# Designing a nanobody against a PqqD family protein

The target is a PqqD family protein from *Leifsonia shinshuensis*.

Target sequence: MVHRHARAVVSVETAAGRWAVADVTDFRQFVLTGTSGALWRSFDGHAPDGELVDRLLAAYPGHPASARAECRALIDELVTLRLLEPTHRPEQEQADDAGNGAAR

Starting nanobody, numbered sequentially along the chain: EVQLVESGGGLVQAGGSLRLFCAASGFTVSNYLMAWLRQAPGKRREWVALIDDDGAIAYADSVKDRFTISRDNAKNTVSLQMNSLKPEDTAIYFCARFSIRSRGLWGQGTQVTVSS

A model of the two together, with the target as the first chain:
Amino acid sequence: MVHRHARAVVSVETAAGRWAVADVTDFRQFVLTGTSGALWRSFDGHAPDGELVDRLLAAYPGHPASARAECRALIDELVTLRLLEPTHRPEQEQADDAGNGAAR
Amino acid sequence: EVQLVESGGGLVQAGGSLRLFCAASGFTVSNYLMAWLRQAPGKRREWVALIDDDGAIAYADSVKDRFTISRDNAKNTVSLQMNSLKPEDTAIYFCARFSIRSRGLWGQGTQVTVSS
């Protein structure tokens, strides 16, 4: 999956790895630090999430075995908060057999 | 109870300068992320500059090096100094408060018109 910062969101890095993030349509504000801040910086709308997580974990060779799952959960939370959105990919909208059973 | 009031807009020639003011009442500006946004006719509202509660500042690329956001805690105001103005800067300018714990807020806006 590939994500980008949501179009309605602006952000500024206030210190290394610390981000002030705001939605200009509903005025929600968030502060992202630590792993969330590092991941936030890496989303560019091009690299797959798994690749970004691999790069992050490579910088912390002592990380626990659960760290990949924790990073995926952080990404899911950012999507749930509407701070990340998937990139536009026309092929991802087709009704494949693998995905059609989850339709509303 | 809480309010933001923008002022300082007007008509200015291209290349000129203008200073906008945002007066806040009912809350302390230094406790919030404060921003300037703008909306040109027929276009979506876009961000211009922000200053957070730690004093960190960011600008949209289109105004970087020409505009300066500042905060006066004694007067409880946020200002936007706009230099080297271009016709593309013509818009209604809004001051906005962002918050984790309360509703976002913006004022009625102040018109800036840059003639060539």
């Amino acid at each position: 999956m590939v994500h980008r910062h949501a179009r309605a969101v602006v952000s500024v890095e206030t210190a290394a790895g610390r981000w002030a993030v705001a939605d200009v349509t509903d005025f929600r504000q968030f502060v992202l630090t630590g792993t969330s801040g590092a991941l936030w910086r890496s989303f560019d709308g091009h690299a797959p999430d798994g690749e970004l997580v691999d790069r992050l974990l490579a910088a912390y060779p002592g990380h626990p075995a659960s760290a990949r799952a924790e990073c995926r959960a952080l990404i899911d939370e950012l999507v749930t908060l509407r701070l990340l959105e998937p990139t536009h990919r026309p092929e991802q909208e087709q009704a494949d057999d693998a995905g059609n059973g989850a339709a509303r | 109870e809480v309010q933001l009031v923008e002022s300082g807009g007007g008509l200015v020639q291209a290349g000129g300068s203008l200073r906008l003011f945002c007066a806040a009442s009912g809350f302390t500006v230094s406790n919030y992320l404060m921003a300037w946004l703008r909306q040109a006719p027929g276009k979506r509202r876009e961000w211009v500059a922000l200053i957070d509660d730690d004093g960190a500042i960011a600008y949209a690329d289109s105004v970087k090096d020409r505009f300066t956001i500042s905060r006066d805690n004694a007067k409880n105001t946020v200002s936007l100094q706009m230099n080297s103005l271009k016709p593309e800067d013509t818009a209604i300018y809004f001051c906005a408060r962002f918050s984790i714990r309360s509703r976002g807020l913006w004022g009625q806006g102040t018109q800036v018109t840059v003639s060539s």

All structures and effects described here come from computation rather than experiment.

## CDR1 and CDR3

Does the nanobody bind the target better with Leu33→Phe in CDR1? No, predicted binding is about the same. Leucine rests against target Gln29, whereas phenylalanine meets target Arg18, Trp19, Ala20 and Val31. The binder shifts, making contacts elsewhere but giving up others, so the gains and losses may cancel. The starting nanobody remains the working design.

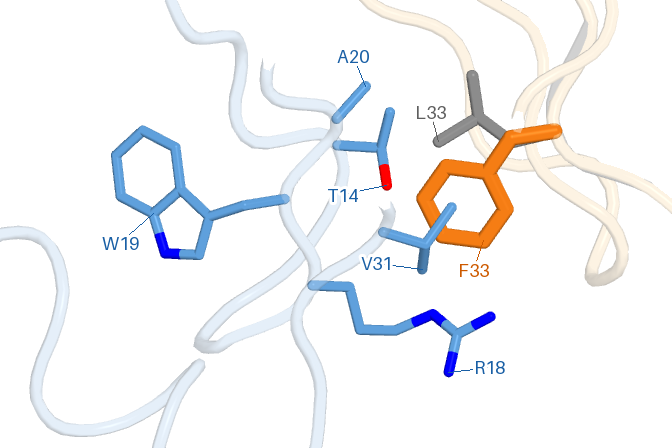
Leu33→Phe near target Arg18, Trp19, Ala20 and Val31, with the old side chain in gray, the new one in orange and the target's residues in blue. Only one of the repeated predictions is pictured each time, with dashes for its possible hydrogen bonds; the text goes by what most predictions agree on, which may be fewer bonds.

What's the verdict on Phe98→Met in CDR3? Unfavourable, with weaker predicted binding. The phenylalanine lies against target Ala22, Val24, Phe27 and Gln29, and with methionine no reliable binding pose emerges. A flexible chain may be unable to stand in for the ring here, despite being hydrophobic too. Phe98 stays.

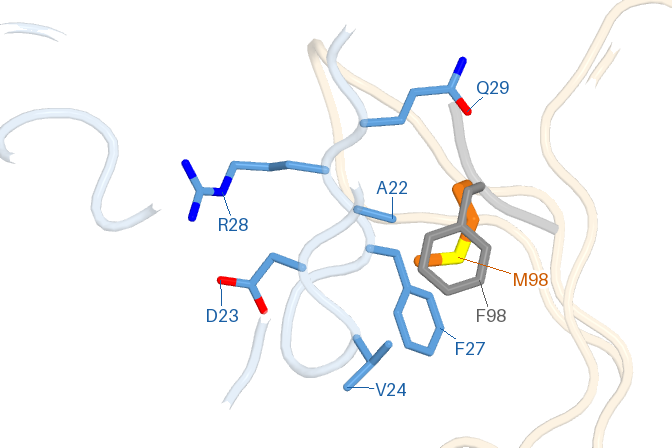
Phe98→Met beside target Ala22, Val24, Phe27 and Gln29.

What does Gly104→Ile in CDR3 do to binding? It greatly weakens predicted binding. The glycine only grazes target Phe27, and the variant cannot be placed on the target with confidence. A branched side chain may crowd this spot or restrict a backbone shape that glycine allows. The mutation is dropped.

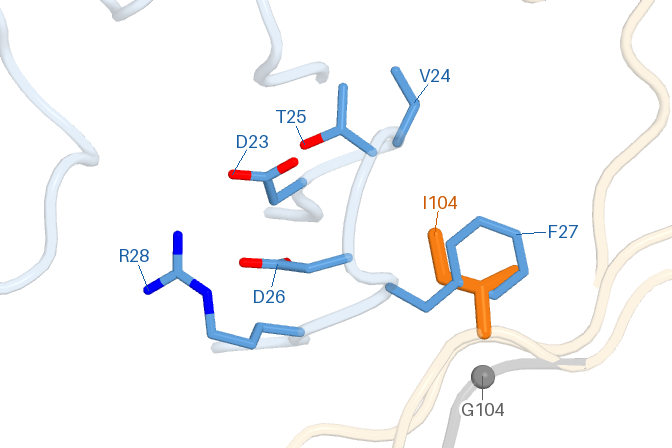
Gly104→Ile, laid onto the earlier pose near target Thr25, Asp26 and Phe27.

## The target's strands

Is binding better with Asp52→Phe in CDR2? Yes, it is predicted to be better. Aspartate sits against target Thr14, while phenylalanine covers target Ala20, Val21 and Ala22, a nonpolar stretch that plausibly suits a ring more than a charge. Neighbouring contacts rearrange, and binder Leu33 gains a backbone hydrogen bond to target Gln29. Phe52 joins the working design.

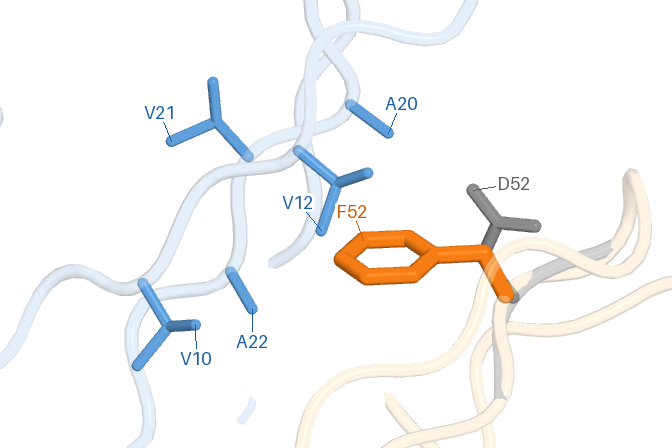
Asp52→Phe by target Ala20, Val21 and Ala22, with the old binder laid onto the new pose.

What's the verdict on Ala96→Leu in CDR3? Unfavourable: the model expects weaker binding. Both side chains touch target Phe27, but with leucine the binder loses Leu33's hydrogen bond to target Gln29, Phe98's contact with target Val24 and Arg103's salt bridge to target Asp26. The extra bulk probably nudges the surfaces apart, and Ala96 is retained.

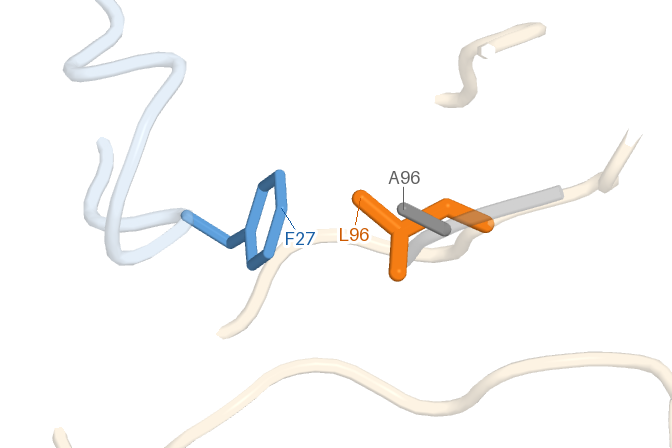
Ala96→Leu next to target Phe27.

What does Asp54→Glu in CDR2 do? It strengthens predicted binding. In the working design, the aspartate merely brushes target Thr14. Glutamate, one methylene longer, settles against that threonine and forms a salt bridge with target Arg18. The added reach seems to help in this pose, and Glu54 is carried forward.

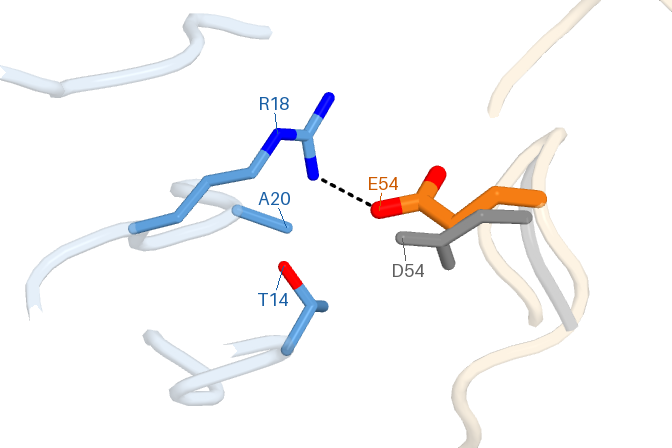
Asp54→Glu with target Thr14, Arg18 and Ala20.

## Around target Phe27

Does the nanobody bind better with Phe98→Lys in CDR3? Yes, far better, according to the prediction. The phenylalanine spans target Ala22, Val24, Phe27, Arg28 and Gln29, while lysine leans only on Phe27. Binder Leu33 and Ala35 now also meet that ring, and binder Phe52 reaches target Gln29, although backbone hydrogen bonds from binder Leu33 and Ser99 disappear.

The gain may come from this regrouping around target Phe27. Slenderness alone cannot explain it, since methionine fared poorly in the starting design. Lys98 enters the working design.

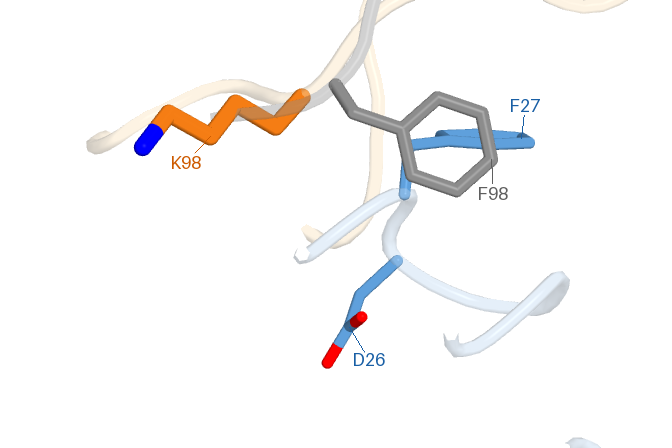
Phe98→Lys beside target Asp26 and Phe27, with the old binder laid onto the new pose.

What's the verdict on Lys98→Thr? Very unfavourable, with much weaker predicted binding. Threonine still touches target Phe27, and binder Glu54 picks up target Thr14. However, binder Leu33 leaves Phe27, and binder Asp53 loses its backbone hydrogen bond and packing with target Gln29. A short, branched residue apparently cannot support the arrangement that lysine does, so Lys98 stays.

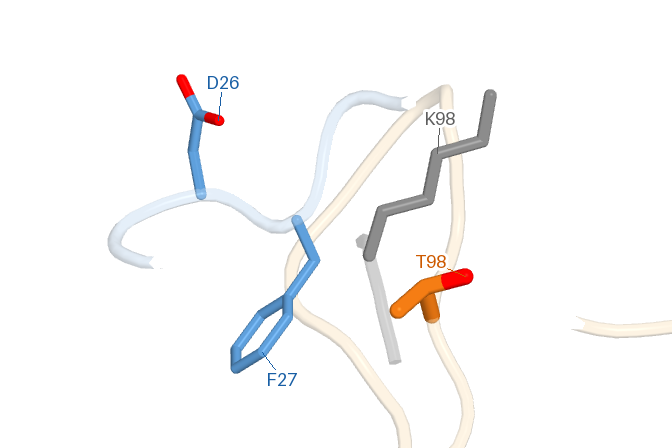
Lys98→Thr near target Asp26 and Phe27.

## CDR2 and the rim of the interface

What does Leu50→Arg in CDR2 do to binding? It sharply weakens computed binding. Leucine nestles against target Val10 and Val24, and the arginine variant has no dependable pose. Burying a large charged group against valines is likely to be costly. The working design keeps Leu50.

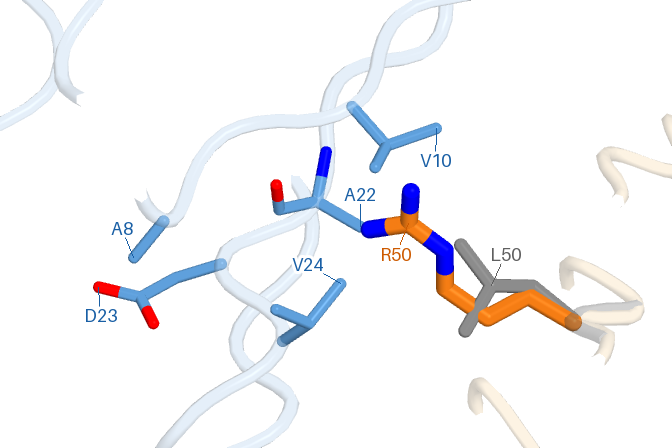
Leu50→Arg, laid onto the earlier pose near target Val10, Ala22 and Val24.

Is binding better with Asp53→Leu in CDR2? No, it is predicted to be worse. Aspartate packs against target Gln29 and hydrogen-bonds to it, including through the backbone. With leucine, whose side chain has no polar atoms, only the backbone bond survives. That loss probably explains the result, and Asp53 stays.

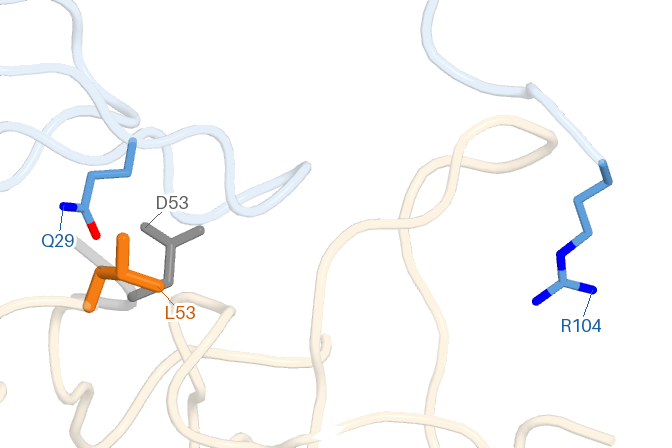
Asp53→Leu with target Gln29 and Arg104.

What's the verdict on Arg103→Glu in CDR3? Neutral: predicted binding is essentially unchanged. Arginine hydrogen-bonds to target Thr25, whereas glutamate only skims target Thr25, Asp26 and Phe27. Binder Trp106 also slips off target Phe27. Neither lost contact appears decisive, but the round brings no gain and Arg103 remains.

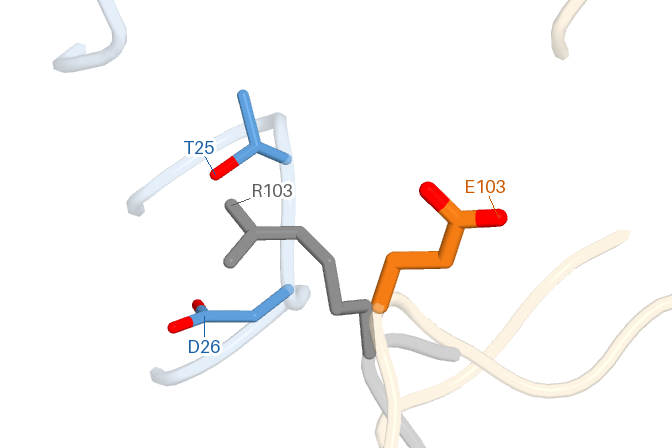
Arg103→Glu near target Thr25 and Asp26.

What does Ile57→Lys in CDR2 do? Nothing notable; modelled binding holds steady. Both residues make only glancing contact with target Val12, so the new charge probably stays in solvent. The mutation is not kept.

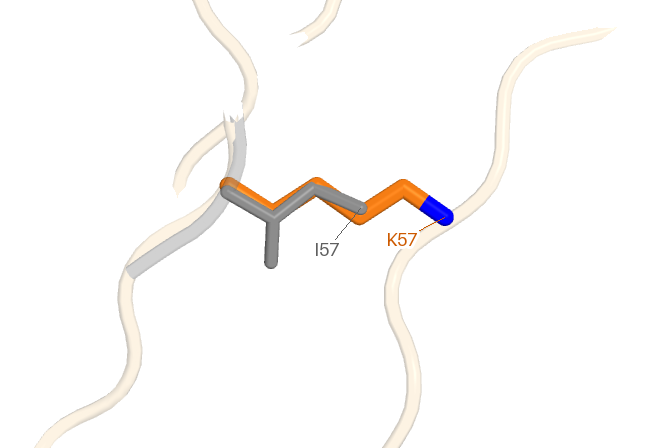
Ile57→Lys, with no target residue close enough to be drawn.

Does the nanobody bind better with Glu54→Asn in CDR2? No, about the same in the prediction. The salt bridge to target Arg18 goes, and asparagine only lightly touches target Thr14 and Ala20. This tempers the lesson of the Asp54→Glu round: in the present design, neither the charge nor the reach seems essential. Glu54 is retained.

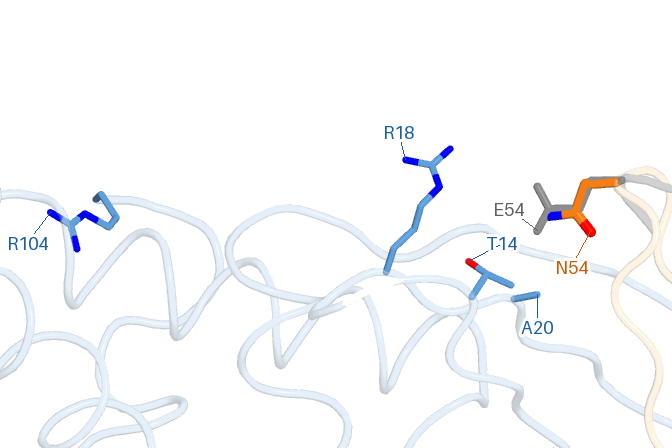
Glu54→Asn among target Thr14, Arg18 and Ala20.

## The CDR3 loop

What's the verdict on Arg97→Pro? Unfavourable, as binding is expected to weaken. Either residue hardly touches target Phe27, yet with proline, binder Lys98 loses its contact with that ring and binder Asp53 loses its backbone hydrogen bond to target Gln29. Proline restricts the backbone and may reshape the loop, so the effect is probably indirect. Arg97 stays.

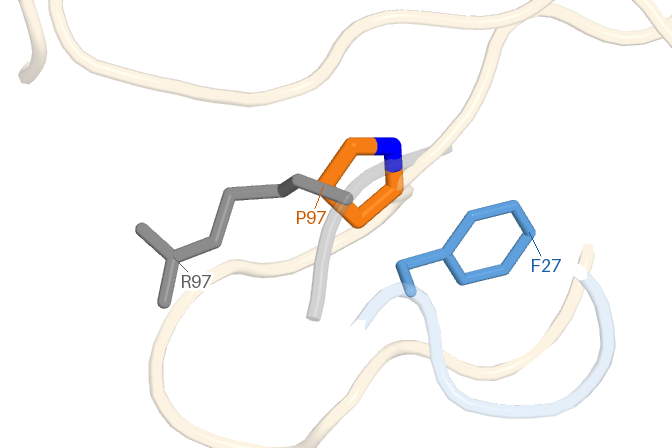
Arg97→Pro near target Phe27.

What does Ser102→Arg do to binding? Very little, by the prediction. Neither residue keeps a lasting contact with the target, which suggests that the added length and charge find no partner. The working design is unchanged.

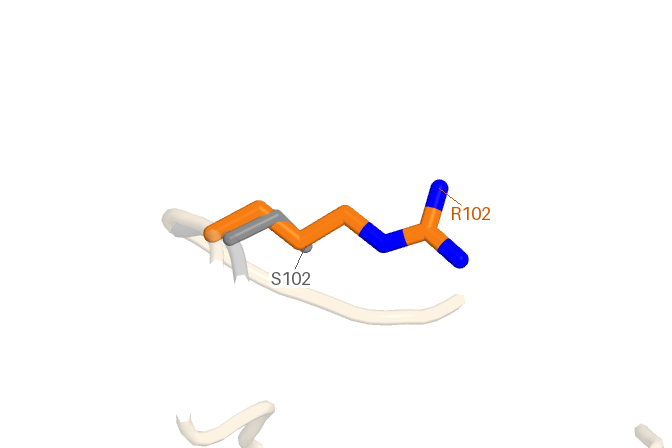
Ser102→Arg, with no target residue near enough to be shown.

## CDR2 across from target Ala20

Is binding better with Phe52→Val? No, it is predicted to be far worse. The ring covers target Ala20, Val21, Ala22 and Gln29, and valine yields no trustworthy pose. Together with the earlier result for aspartate, this suggests that the site needs a large side chain and that being nonpolar is not enough. Phe52 stays.

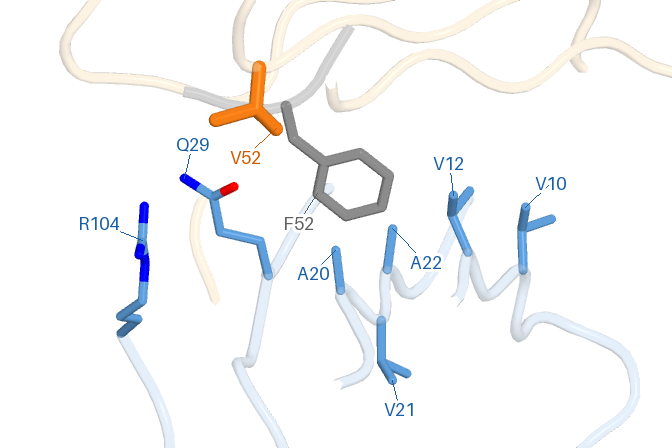
Phe52→Val, laid onto the earlier pose by target Ala20, Val21, Ala22 and Gln29.

What's the verdict on Glu54→Tyr? Unfavourable, with weaker modelled binding. Tyrosine trades the salt bridge with target Arg18 for packing against target Ala20 and Val31, while binder Ala56 comes away from target Val12. Asparagine lost the same bridge at no clear cost, so the ring's bulk is the likelier cause. The mutation is dropped.

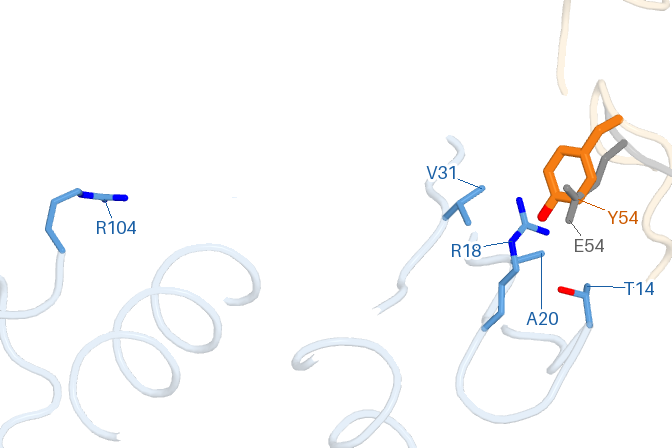
Glu54→Tyr near target Arg18, Ala20 and Val31.

## The whole interface

The best design carries Asp52→Phe, Asp54→Glu and Phe98→Lys. It is predicted to bind far better than the starting nanobody, and its interface is modelled with confidence.

Final sequence: EVQLVESGGGLVQAGGSLRLFCAASGFTVSNYLMAWLRQAPGKRREWVALIFDEGAIAYADSVKDRFTISRDNAKNTVSLQMNSLKPEDTAIYFCARKSIRSRGLWGQGTQVTVSS

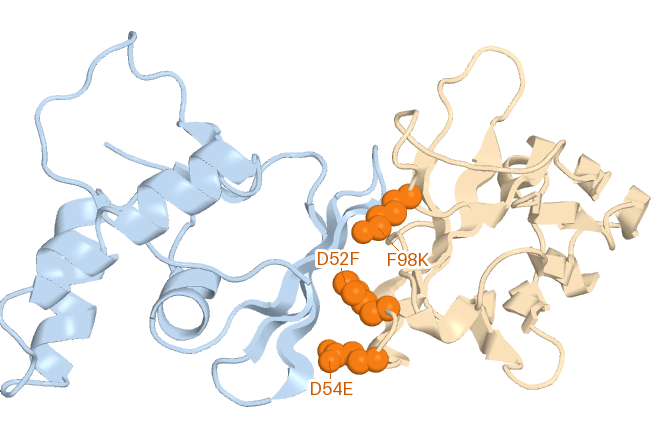
The final complex, with the target in pale blue, the binder in pale orange and the side chains that differ from the start as orange spheres.

The predictions favor a binder that surrounds target Phe27, here with Leu33, Ala35, Leu37, Ala96, Lys98 and Trp106. Lysine is the best of the residues tried at binder position 98, and position 96 does better small.

On the target's strands, the predictions favor a large ring at binder position 52, over target Ala20 to Ala22. Target Val10 and Val24 suit nonpolar partners such as binder Trp47 and Leu50, while target Gln29 suits a hydrogen-bonding side chain such as binder Asp53. Binder position 54 takes a medium-sized polar residue, either glutamate or asparagine. Positions 57, 102 and 103 tolerate the charge changes tried, without benefit.

In the binder, the predictions argue against arginine at 50, a small side chain at 52, leucine at 53, tyrosine at 54, proline at 97, methionine or threonine at 98, and added bulk at 96 or 104.